# Changing an antibody Fv against a DUF2703 domain-containing protein

The target is a DUF2703 domain-containing protein from Chloroflexota.

Target sequence: MEVTMVLTELGKKYHDDIRKLLRESLAEAGLPDQPVEETMIRNDEEALPTKCLGSPTIRIDGFDVEYMEREPDERSAGVRYFNTMAGWKPIPEKGMLVRALQRAKERDQGK

Starting Fv, with heavy chain (HC) and light chain (LC) each numbered sequentially: VH: EVQLQQSGPELEKPGASVKISCKASGYTFTNYGMNWVKQSNGKSLEWIGNINLFYDRISYNQKFKGRATLTVDKSSSTAYMQLKSLTSEDSAVYYCARLHFLRVTLDYWGQGTTLTVSS VL: DIQMTQSPASLSASVGETVTITCRASKNIDIILAWYQQKQGKSPQLLVYNADKLEEGVPSRFSGSGSGTQFSLKINSLQPEDFGSYYCQHFGGLPSTFGGGTKLEIK

The predicted pose of the binder on its target:
Amino acid sequence: MEVTMVLTELGKKYHDDIRKLLRESLAEAGLPDQPVEETMIRNDEEALPTKCLGSPTIRIDGFDVEYMEREPDERSAGVRYFNTMAGWKPIPEKGMLVRALQRAKERDQGK
Amino acid sequence: EVQLQQSGPELEKPGASVKISCKASGYTFTNYGMNWVKQSNGKSLEWIGNINLFYDRISYNQKFKGRATLTVDKSSSTAYMQLKSLTSEDSAVYYCARLHFLRVTLDYWGQGTTLTVSS
Amino acid sequence: DIQMTQSPASLSASVGETVTITCRASKNIDIILAWYQQKQGKSPQLLVYNADKLEEGVPSRFSGSGSGTQFSLKINSLQPEDFGSYYCQHFGGLPSTFGGGTKLEIK
């Protein structure tokens, strides 16, 4: 399993909260020691090669945790907002991350 | 070209129900949200709710919850807003508007549907 | 509910002037704030998203700014086609709410 995270300079005030949430989600999914490969970008030019959707862009085995194979083509080095029960927030719901991790675990077990 | 084509004007009596349609074309319908907005007296804009077709999540403005119902027909790329128990206060122009998930904004709007509720 | 206080409610200005419209949110909405223009008898049209990003095709004389609770839309070198109503909107909480609008009239 490969877990990657692209973070942006514009989103830096959320970085610590996002890192904490991802670690908690990994632990809840039974993967407390799973490495996360972070990439930091500064501008929209860097968003293209990193396929950044905004901060955070979290992928598991190359698939975005929100969009999966239906990932949009647009790229951004800004803050990414998620549709939560409390409105549009710059930090995803834990449940989204845990479900994405569990799906990836199930795929690896059926290899 | 993205288009949102709404159904025509409605004239209703108090206590009735109405269902307004919004047919989408020019984009992948299930990759966006669909919002409904009420405009009263040509001025005041009120958000009614959002249906998120990616998560199948519906969010309502509490003011309209219980009276407004948002639905979709994915096969025809059509969104619907039903409003029950009509009063004269429901006389307004109603818009559908597409929500762009990454930008979190209403980037395309329908032409509007005028609802008149009178005795 | 997060209230959006938009000012002024109406504004008269001459072609070539610079005008500024403001919106204040009652709670922090970060940058999840859009600006719309509505001309008489027409649907609203997106001008600015994420507080300061111009929608494609919008003239560069429009600019948005702000974050948190204070936001502005600035129109430099006002043109005759800029006449109409302007609204802000947030998605920083539920329900989403609009400002009360600003009617811009050409003097």

All structures and outcomes here are computed, not measured by experiment.

## Step 1: Serine in place of LC Phe91

With serine in place of LC Phe91, predicted binding drops below that of the starting design, which remains the reference. The phenylalanine, in CDR-L3, rests against target Trp88, and their backbones share a hydrogen bond. Serine loses that bond and only grazes the tryptophan, probably being too small to cover its ring.

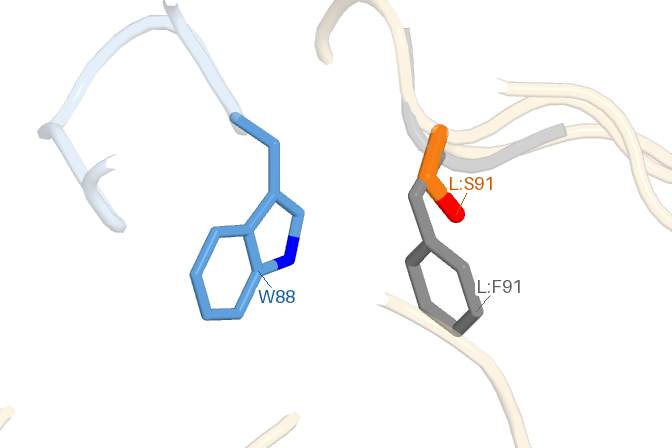
Serine (orange) in place of LC Phe91 (gray), with target Trp88 (blue). The close-ups each come from a single predicted structure, whose polar contacts are dashed; the text goes by what most predictions agree on, which may be fewer bonds.

## Step 2: Aspartate in place of HC Asn52

For aspartate in place of HC Asn52, we'd expect weaker binding than the reference's. Either residue at this CDR-H2 position hydrogen-bonds to target Asn83, so the direct contact does not explain the result. Shifts elsewhere may matter: HC Thr30 loses a hydrogen bond to target Arg70, and HC Phe101 and LC Ile32 leave target Trp88, although the phenylalanine gains target Pro72.

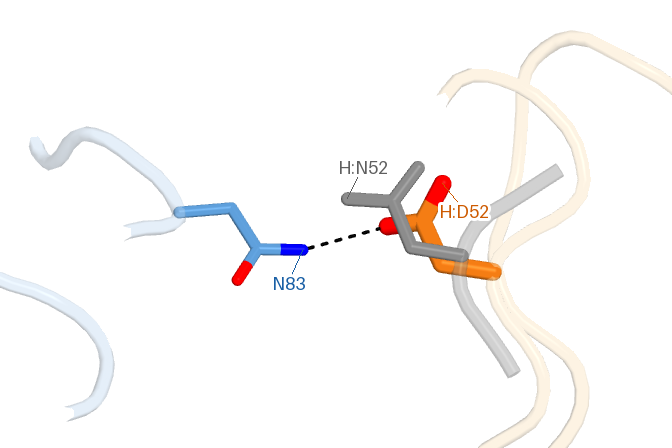
Aspartate in place of HC Asn52, with target Asn83.

## Step 3: Tyrosine in place of HC Arg57, phenylalanine in place of HC Leu99

Tyrosine in place of HC Arg57, together with phenylalanine in place of HC Leu99, is predicted to underperform the reference by far. The CDR-H2 arginine hydrogen-bonds to the backbone of target Asn83 and forms a salt bridge with target Glu93; tyrosine merely lies against Asn83.

In CDR-H3, the new phenylalanine touches target Trp88 as leucine does, but HC Phe101 and LC Ile32 lose that ring, and HC Asn52 loses its bond to target Asn83. Lost polar contacts and crowding are both plausible causes.

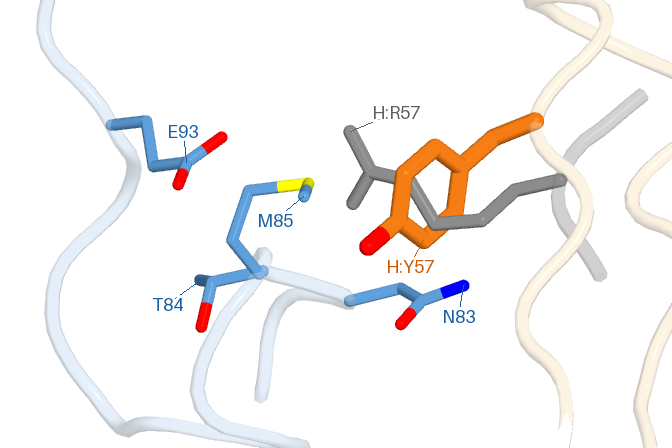
Tyrosine in place of HC Arg57, with target Asn83, Thr84, Met85 and Glu93.

## Step 4: Glycine in place of HC Arg57

With glycine in place of HC Arg57, modelled binding falls. Having no side chain, glycine replaces neither of arginine's links to target Asn83 and Glu93, and it may loosen the loop. The bond from HC Asn52 to target Asn83 also goes, as does the salt bridge between LC Asp30 and target Lys13.

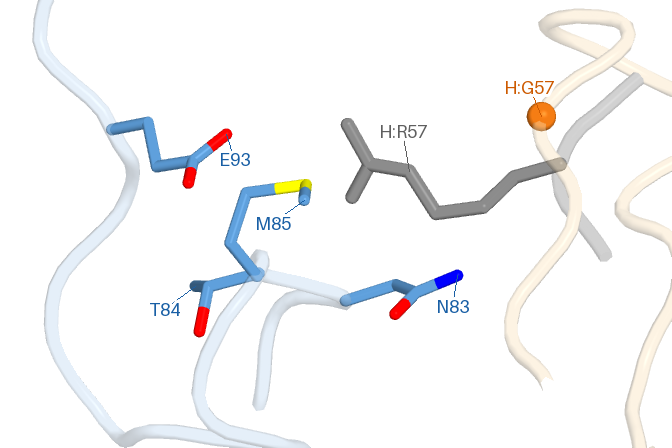
Glycine in place of HC Arg57, with target Asn83, Thr84, Met85 and Glu93.

## Step 5: Lysine in place of HC Arg57

For lysine in place of HC Arg57, we'd expect binding on par with the reference's. Also long and positive, lysine keeps the bond to the backbone of target Asn83 and lies against that residue, though HC Asn52 lets go of it. The salt bridge to target Glu93 disappears, which suggests it is dispensable. A tie is not carried forward, so arginine stays.

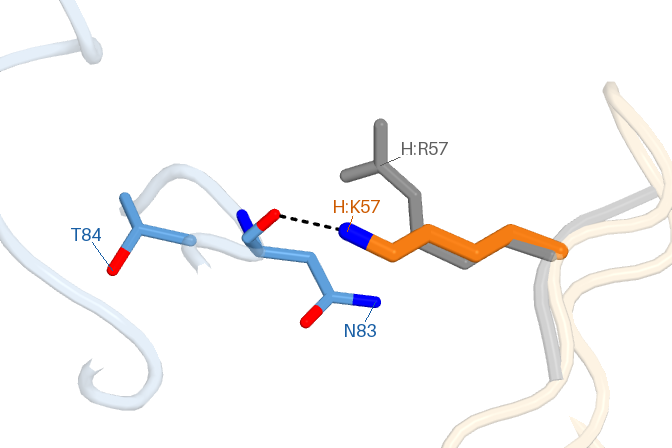
Lysine in place of HC Arg57, with the old binder laid onto the new pose, beside target Asn83 and Thr84.

## Step 6: Tryptophan in place of LC Phe91

Tryptophan in place of LC Phe91 matches the reference in predicted binding. It still presses against target Trp88, although the backbone hydrogen bond is gone and HC Val104 loses target Tyr81. A large aromatic side chain seems to preserve packing that serine cannot, with no net gain from the extra bulk.

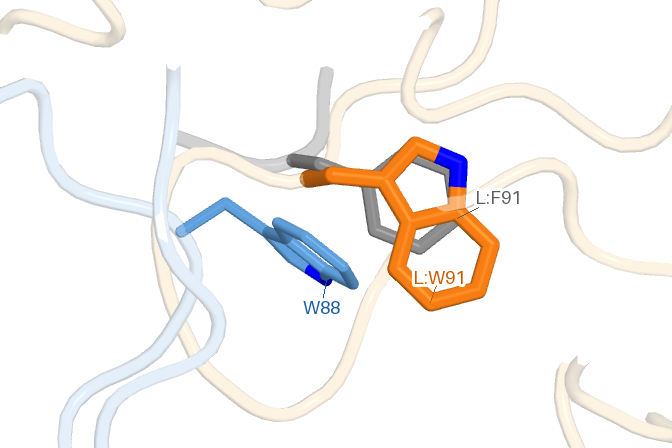
Tryptophan in place of LC Phe91, with target Trp88.

## Step 7: Valine in place of HC Arg57, leucine in place of LC Asp30

With valine in place of HC Arg57 and leucine in place of LC Asp30, computed binding drops. Valine makes no lasting target contact, and HC Asn52 again loses target Asn83. The CDR-L1 aspartate pairs with target Lys13 and hydrogen-bonds to target Tyr14 and Tyr81. Nonpolar leucine can do neither and settles against target Pro90. Either change could account for the loss.

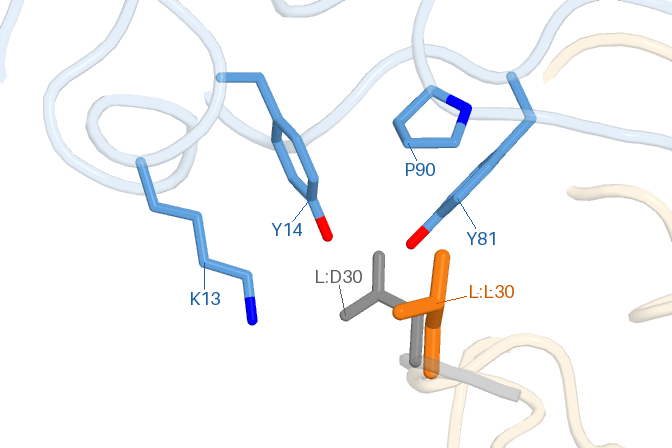
Leucine in place of LC Asp30, with target Lys13, Tyr14, Tyr81 and Pro90.

## Step 8: Methionine in place of LC Ile32

For methionine in place of LC Ile32, we'd expect about the same binding as the reference's. Both hydrophobic side chains reach from CDR-L1 to target Tyr81 and Trp88. Around that tryptophan, HC Asn50 gains contact, HC Phe101 loses it and LC Phe91 loses its backbone bond, while LC Ile31 leaves target Tyr81. The rearrangement appears to even out.

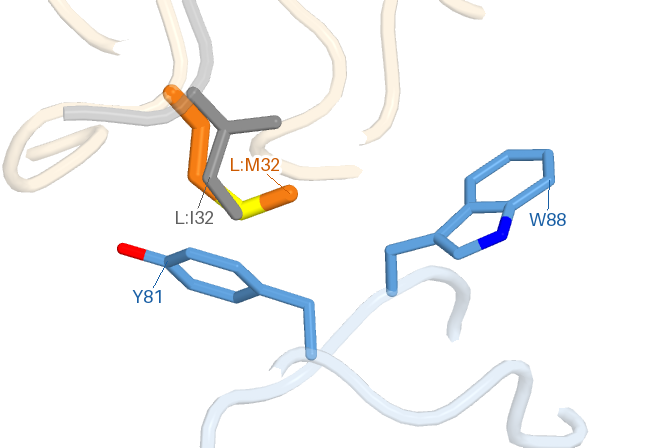
Methionine in place of LC Ile32, with target Tyr81 and Trp88.

## Step 9: Tyrosine in place of LC Ile31

Tyrosine in place of LC Ile31 is predicted to outperform the reference, and this variant becomes the new one. The isoleucine, in CDR-L1, touches target Tyr81, whereas tyrosine lies against target Val79. HC Arg103 also gains packing against target Glu74. The longer aromatic side chain plausibly covers more hydrophobic surface while its neighbours still hold target Tyr81.

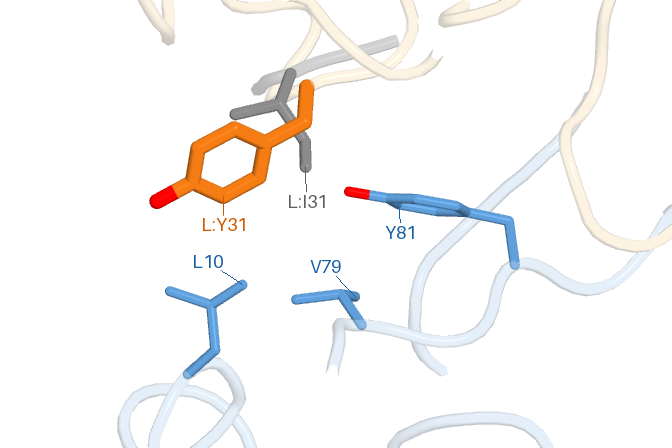
Tyrosine in place of LC Ile31, with target Leu10, Val79 and Tyr81.

## Step 10: Phenylalanine in place of HC Leu102

With phenylalanine in place of HC Leu102, predicted binding declines. This CDR-H3 leucine nestles among target Leu53, Tyr67 and Pro72. Phenylalanine keeps Leu53 and Pro72 but trades Tyr67 for target Glu74. Its neighbours lose packing too, HC Phe101 with target Tyr67 and HC Arg103 with Glu74, suggesting that a rigid ring fits this patch less well.

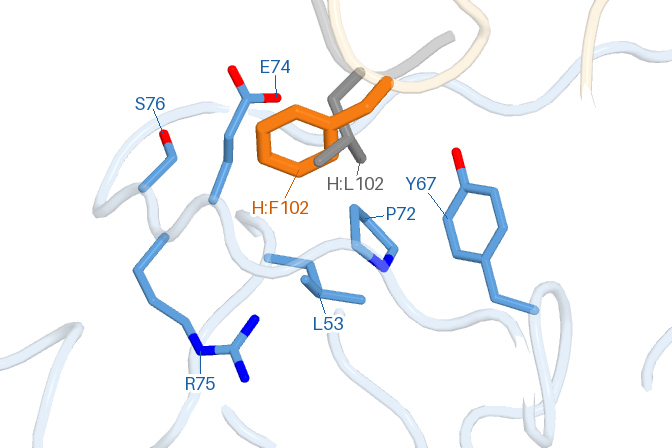
Phenylalanine in place of HC Leu102, with target Leu53, Tyr67, Pro72 and Glu74.

## Step 11: Glycine in place of LC Asp30

For glycine in place of LC Asp30, we'd expect weaker binding than the reference's. The salt bridge to target Lys13 and the hydrogen bonds to target Tyr14 and Tyr81 vanish. Glycine only brushes Tyr81, and HC Val104 loses it. Unlike step 7, this isolates the aspartate, supporting the inference that its polar network matters.

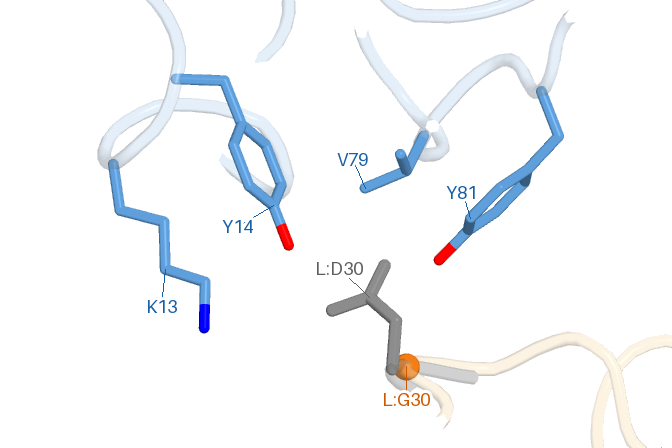
Glycine in place of LC Asp30, with target Lys13, Tyr14, Val79 and Tyr81.

## Step 12: Serine in place of HC Arg57

Serine in place of HC Arg57 is computed to match the reference. Here arginine bonds only to the backbone of target Asn83, and serine has no stable partner. HC Asn52 loses its bond to Asn83, while LC Asp30 gains packing against target Tyr14. The contacts do not clearly explain why serine is tolerated when glycine is not, though the references differ.

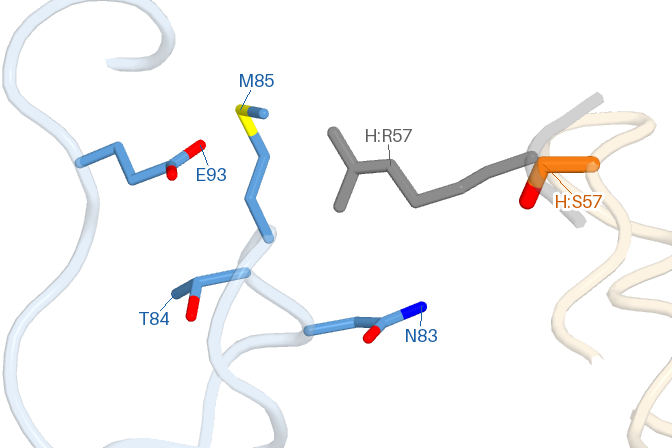
Serine in place of HC Arg57, with target Asn83, Thr84, Met85 and Glu93.

## Step 13: Methionine in place of LC Ile32

With methionine in place of LC Ile32, now beside LC Tyr31, modelled binding holds steady. Contact with target Tyr81 and Trp88 persists, and HC Arg57 adds a hydrogen bond to target Asn83. As in step 8, the two hydrophobic residues look interchangeable, and isoleucine stays.

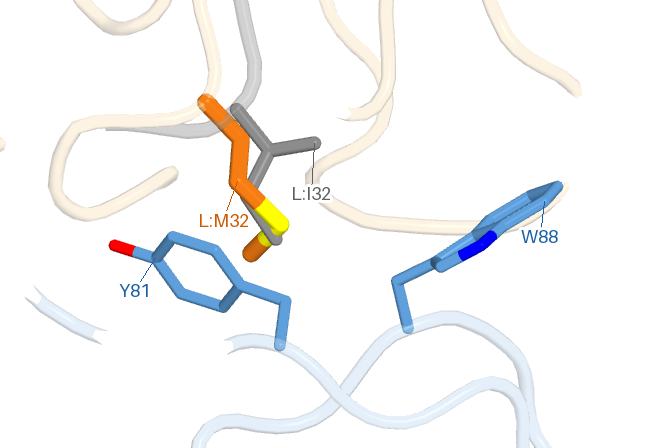
Methionine in place of LC Ile32, with target Tyr81 and Trp88.

## Step 14: Aspartate in place of HC Thr30, valine in place of LC Phe91

For aspartate in place of HC Thr30 plus valine in place of LC Phe91, we'd expect stronger binding than the reference's, and both are carried forward. In CDR-H1, threonine hydrogen-bonds to target Arg70. Aspartate does so through its backbone, and its negative charge may suit the arginine even without a salt bridge.

Valine hardly reaches target Trp88, but neighbouring LC Gly92 gains a backbone bond to it, which may compensate. HC Arg57 gains target Met85, while HC His100, HC Phe101 and LC Ile32 lose contacts with target Glu74, Tyr67 and Trp88, respectively. Neither change can be credited alone.

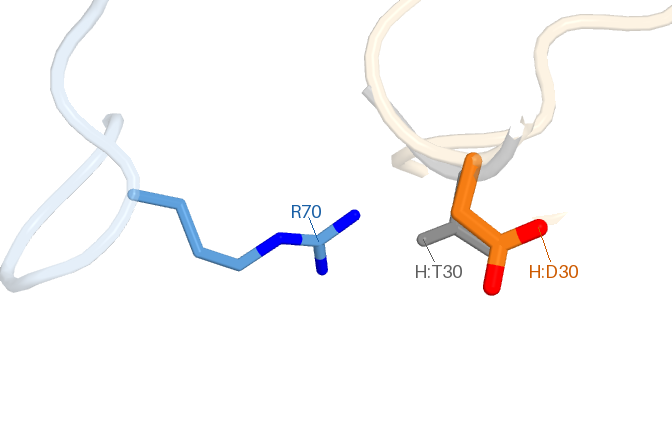
Aspartate in place of HC Thr30, with target Arg70.

## Step 15: Tyrosine in place of HC Asn52

Tyrosine in place of HC Asn52 underperforms the reference in predicted binding. Asparagine now only skims target Asn83, whereas tyrosine presses against it and target Trp88. However, HC Arg57 loses its bond to the Asn83 backbone, and HC Tyr55 and HC Leu102 lose packing with target Glu66 and Tyr67, respectively. The ring may disturb more than it adds.

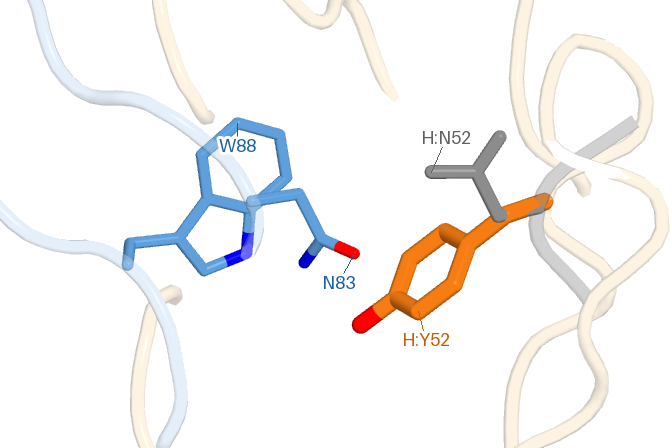
Tyrosine in place of HC Asn52, with target Asn83 and Trp88.

## Step 16: Aspartate in place of HC Asn52

With aspartate in place of HC Asn52, computed binding stays level, so asparagine remains. Aspartate finds no lasting target partner. HC Tyr55 and HC Arg57 close in on target Asn83, perhaps offsetting HC Leu102's loss of target Tyr67 and Pro72. Comparison with step 2 shows that a change's effect can depend on the surrounding design.

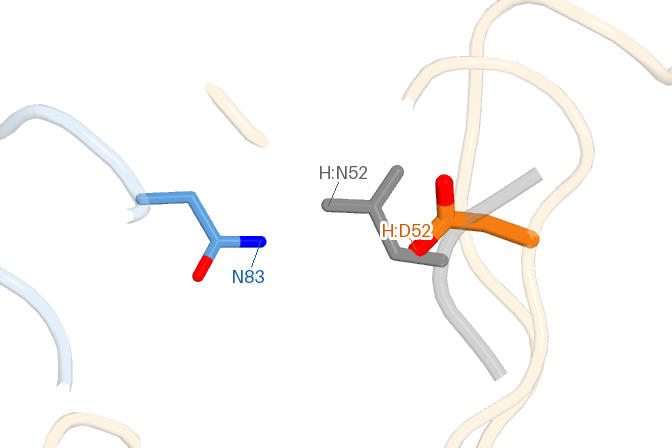
Aspartate in place of HC Asn52, with target Asn83.

## Step 17: Leucine in place of HC Phe101

For leucine in place of HC Phe101, we'd expect stronger binding, and this variant becomes the reference. Both residues touch target Trp88, so the benefit may come from CDR-H3 resettling around a smaller side chain. HC His100 regains its hydrogen bond to target Glu74 and HC Leu102 reaches target Arg80, although the loop sheds some packing against target Tyr67, Glu74 and Tyr81.

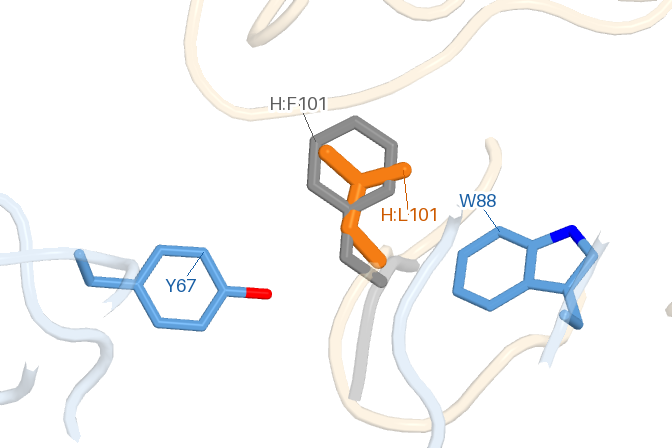
Leucine in place of HC Phe101, with target Tyr67 and Trp88.

## Step 18: Isoleucine in place of HC Phe54, serine in place of HC Leu101

Isoleucine in place of HC Phe54, with serine in place of HC Leu101, is predicted to fall far short of the reference. The CDR-H2 phenylalanine spans target Glu66, Tyr67 and Arg70; isoleucine reaches only Tyr67. Serine still touches target Trp88 but offers little nonpolar surface. Despite some gains elsewhere, HC Leu102 loses target Pro72 and LC Lys53 loses its salt bridge with target Asp44. Reduced hydrophobic cover at either changed position could be responsible.

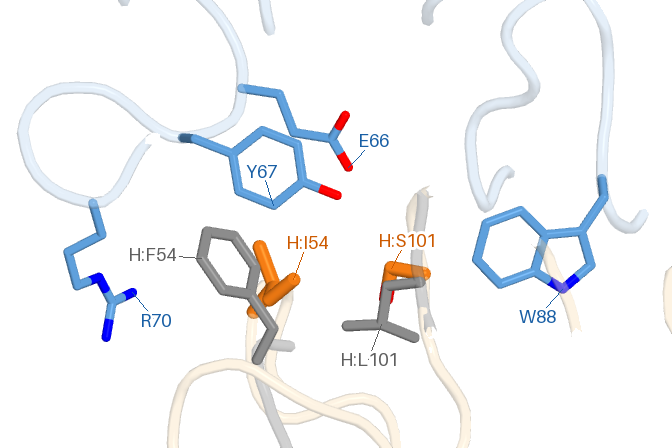
Isoleucine in place of HC Phe54 and serine in place of HC Leu101, with target Glu66, Tyr67, Arg70 and Trp88.

## The resulting design

The best design comes from step 17 and is predicted to bind far better than the start. It carries tyrosine in place of LC Ile31, valine in place of LC Phe91, aspartate in place of HC Thr30 and leucine in place of HC Phe101. Its interface is modelled with confidence.

Final sequence: VH: EVQLQQSGPELEKPGASVKISCKASGYTFDNYGMNWVKQSNGKSLEWIGNINLFYDRISYNQKFKGRATLTVDKSSSTAYMQLKSLTSEDSAVYYCARLHLLRVTLDYWGQGTTLTVSS VL: DIQMTQSPASLSASVGETVTITCRASKNIDYILAWYQQKQGKSPQLLVYNADKLEEGVPSRFSGSGSGTQFSLKINSLQPEDFGSYYCQHVGGLPSTFGGGTKLEIK

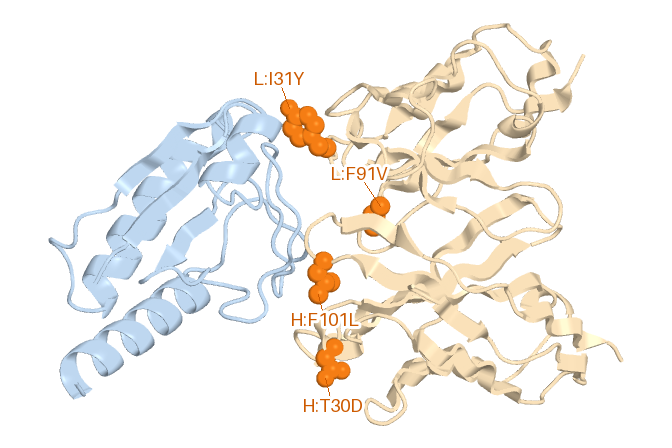
The whole final complex, with the target pale blue, the binder pale orange and the side chains that differ from the start as orange spheres.

## What this target wants from a binder

On the light chain, the predictions favor aspartate at LC 30, facing target Lys13, Tyr14 and Tyr81, and tyrosine at LC 31, against target Val79. LC 32 accepts isoleucine or methionine. LC 91, beside target Trp88, accepts an aromatic ring or, together with HC Asp30 near target Arg70, valine.

On the heavy chain, they favor medium-sized hydrophobic residues in CDR-H3: leucine at HC 101 against target Trp88, and leucine at HC 102 against target Leu53 and Pro72. The favored design also keeps aromatic HC Phe54 and HC Tyr55 around target Glu66, and HC His100 bonded to target Glu74. Near target Asn83, a small polar residue suits HC 52, with asparagine the safer choice. HC 57 takes arginine or lysine, and serine in the one setting tried.

The predictions argue against glycine at LC 30 or HC 57, serine at LC 91, and bulky rings at HC 52 or HC 102. The largest predicted losses come from paired changes: adding rings at HC 57 and HC 99, or shrinking both HC 54 and HC 101.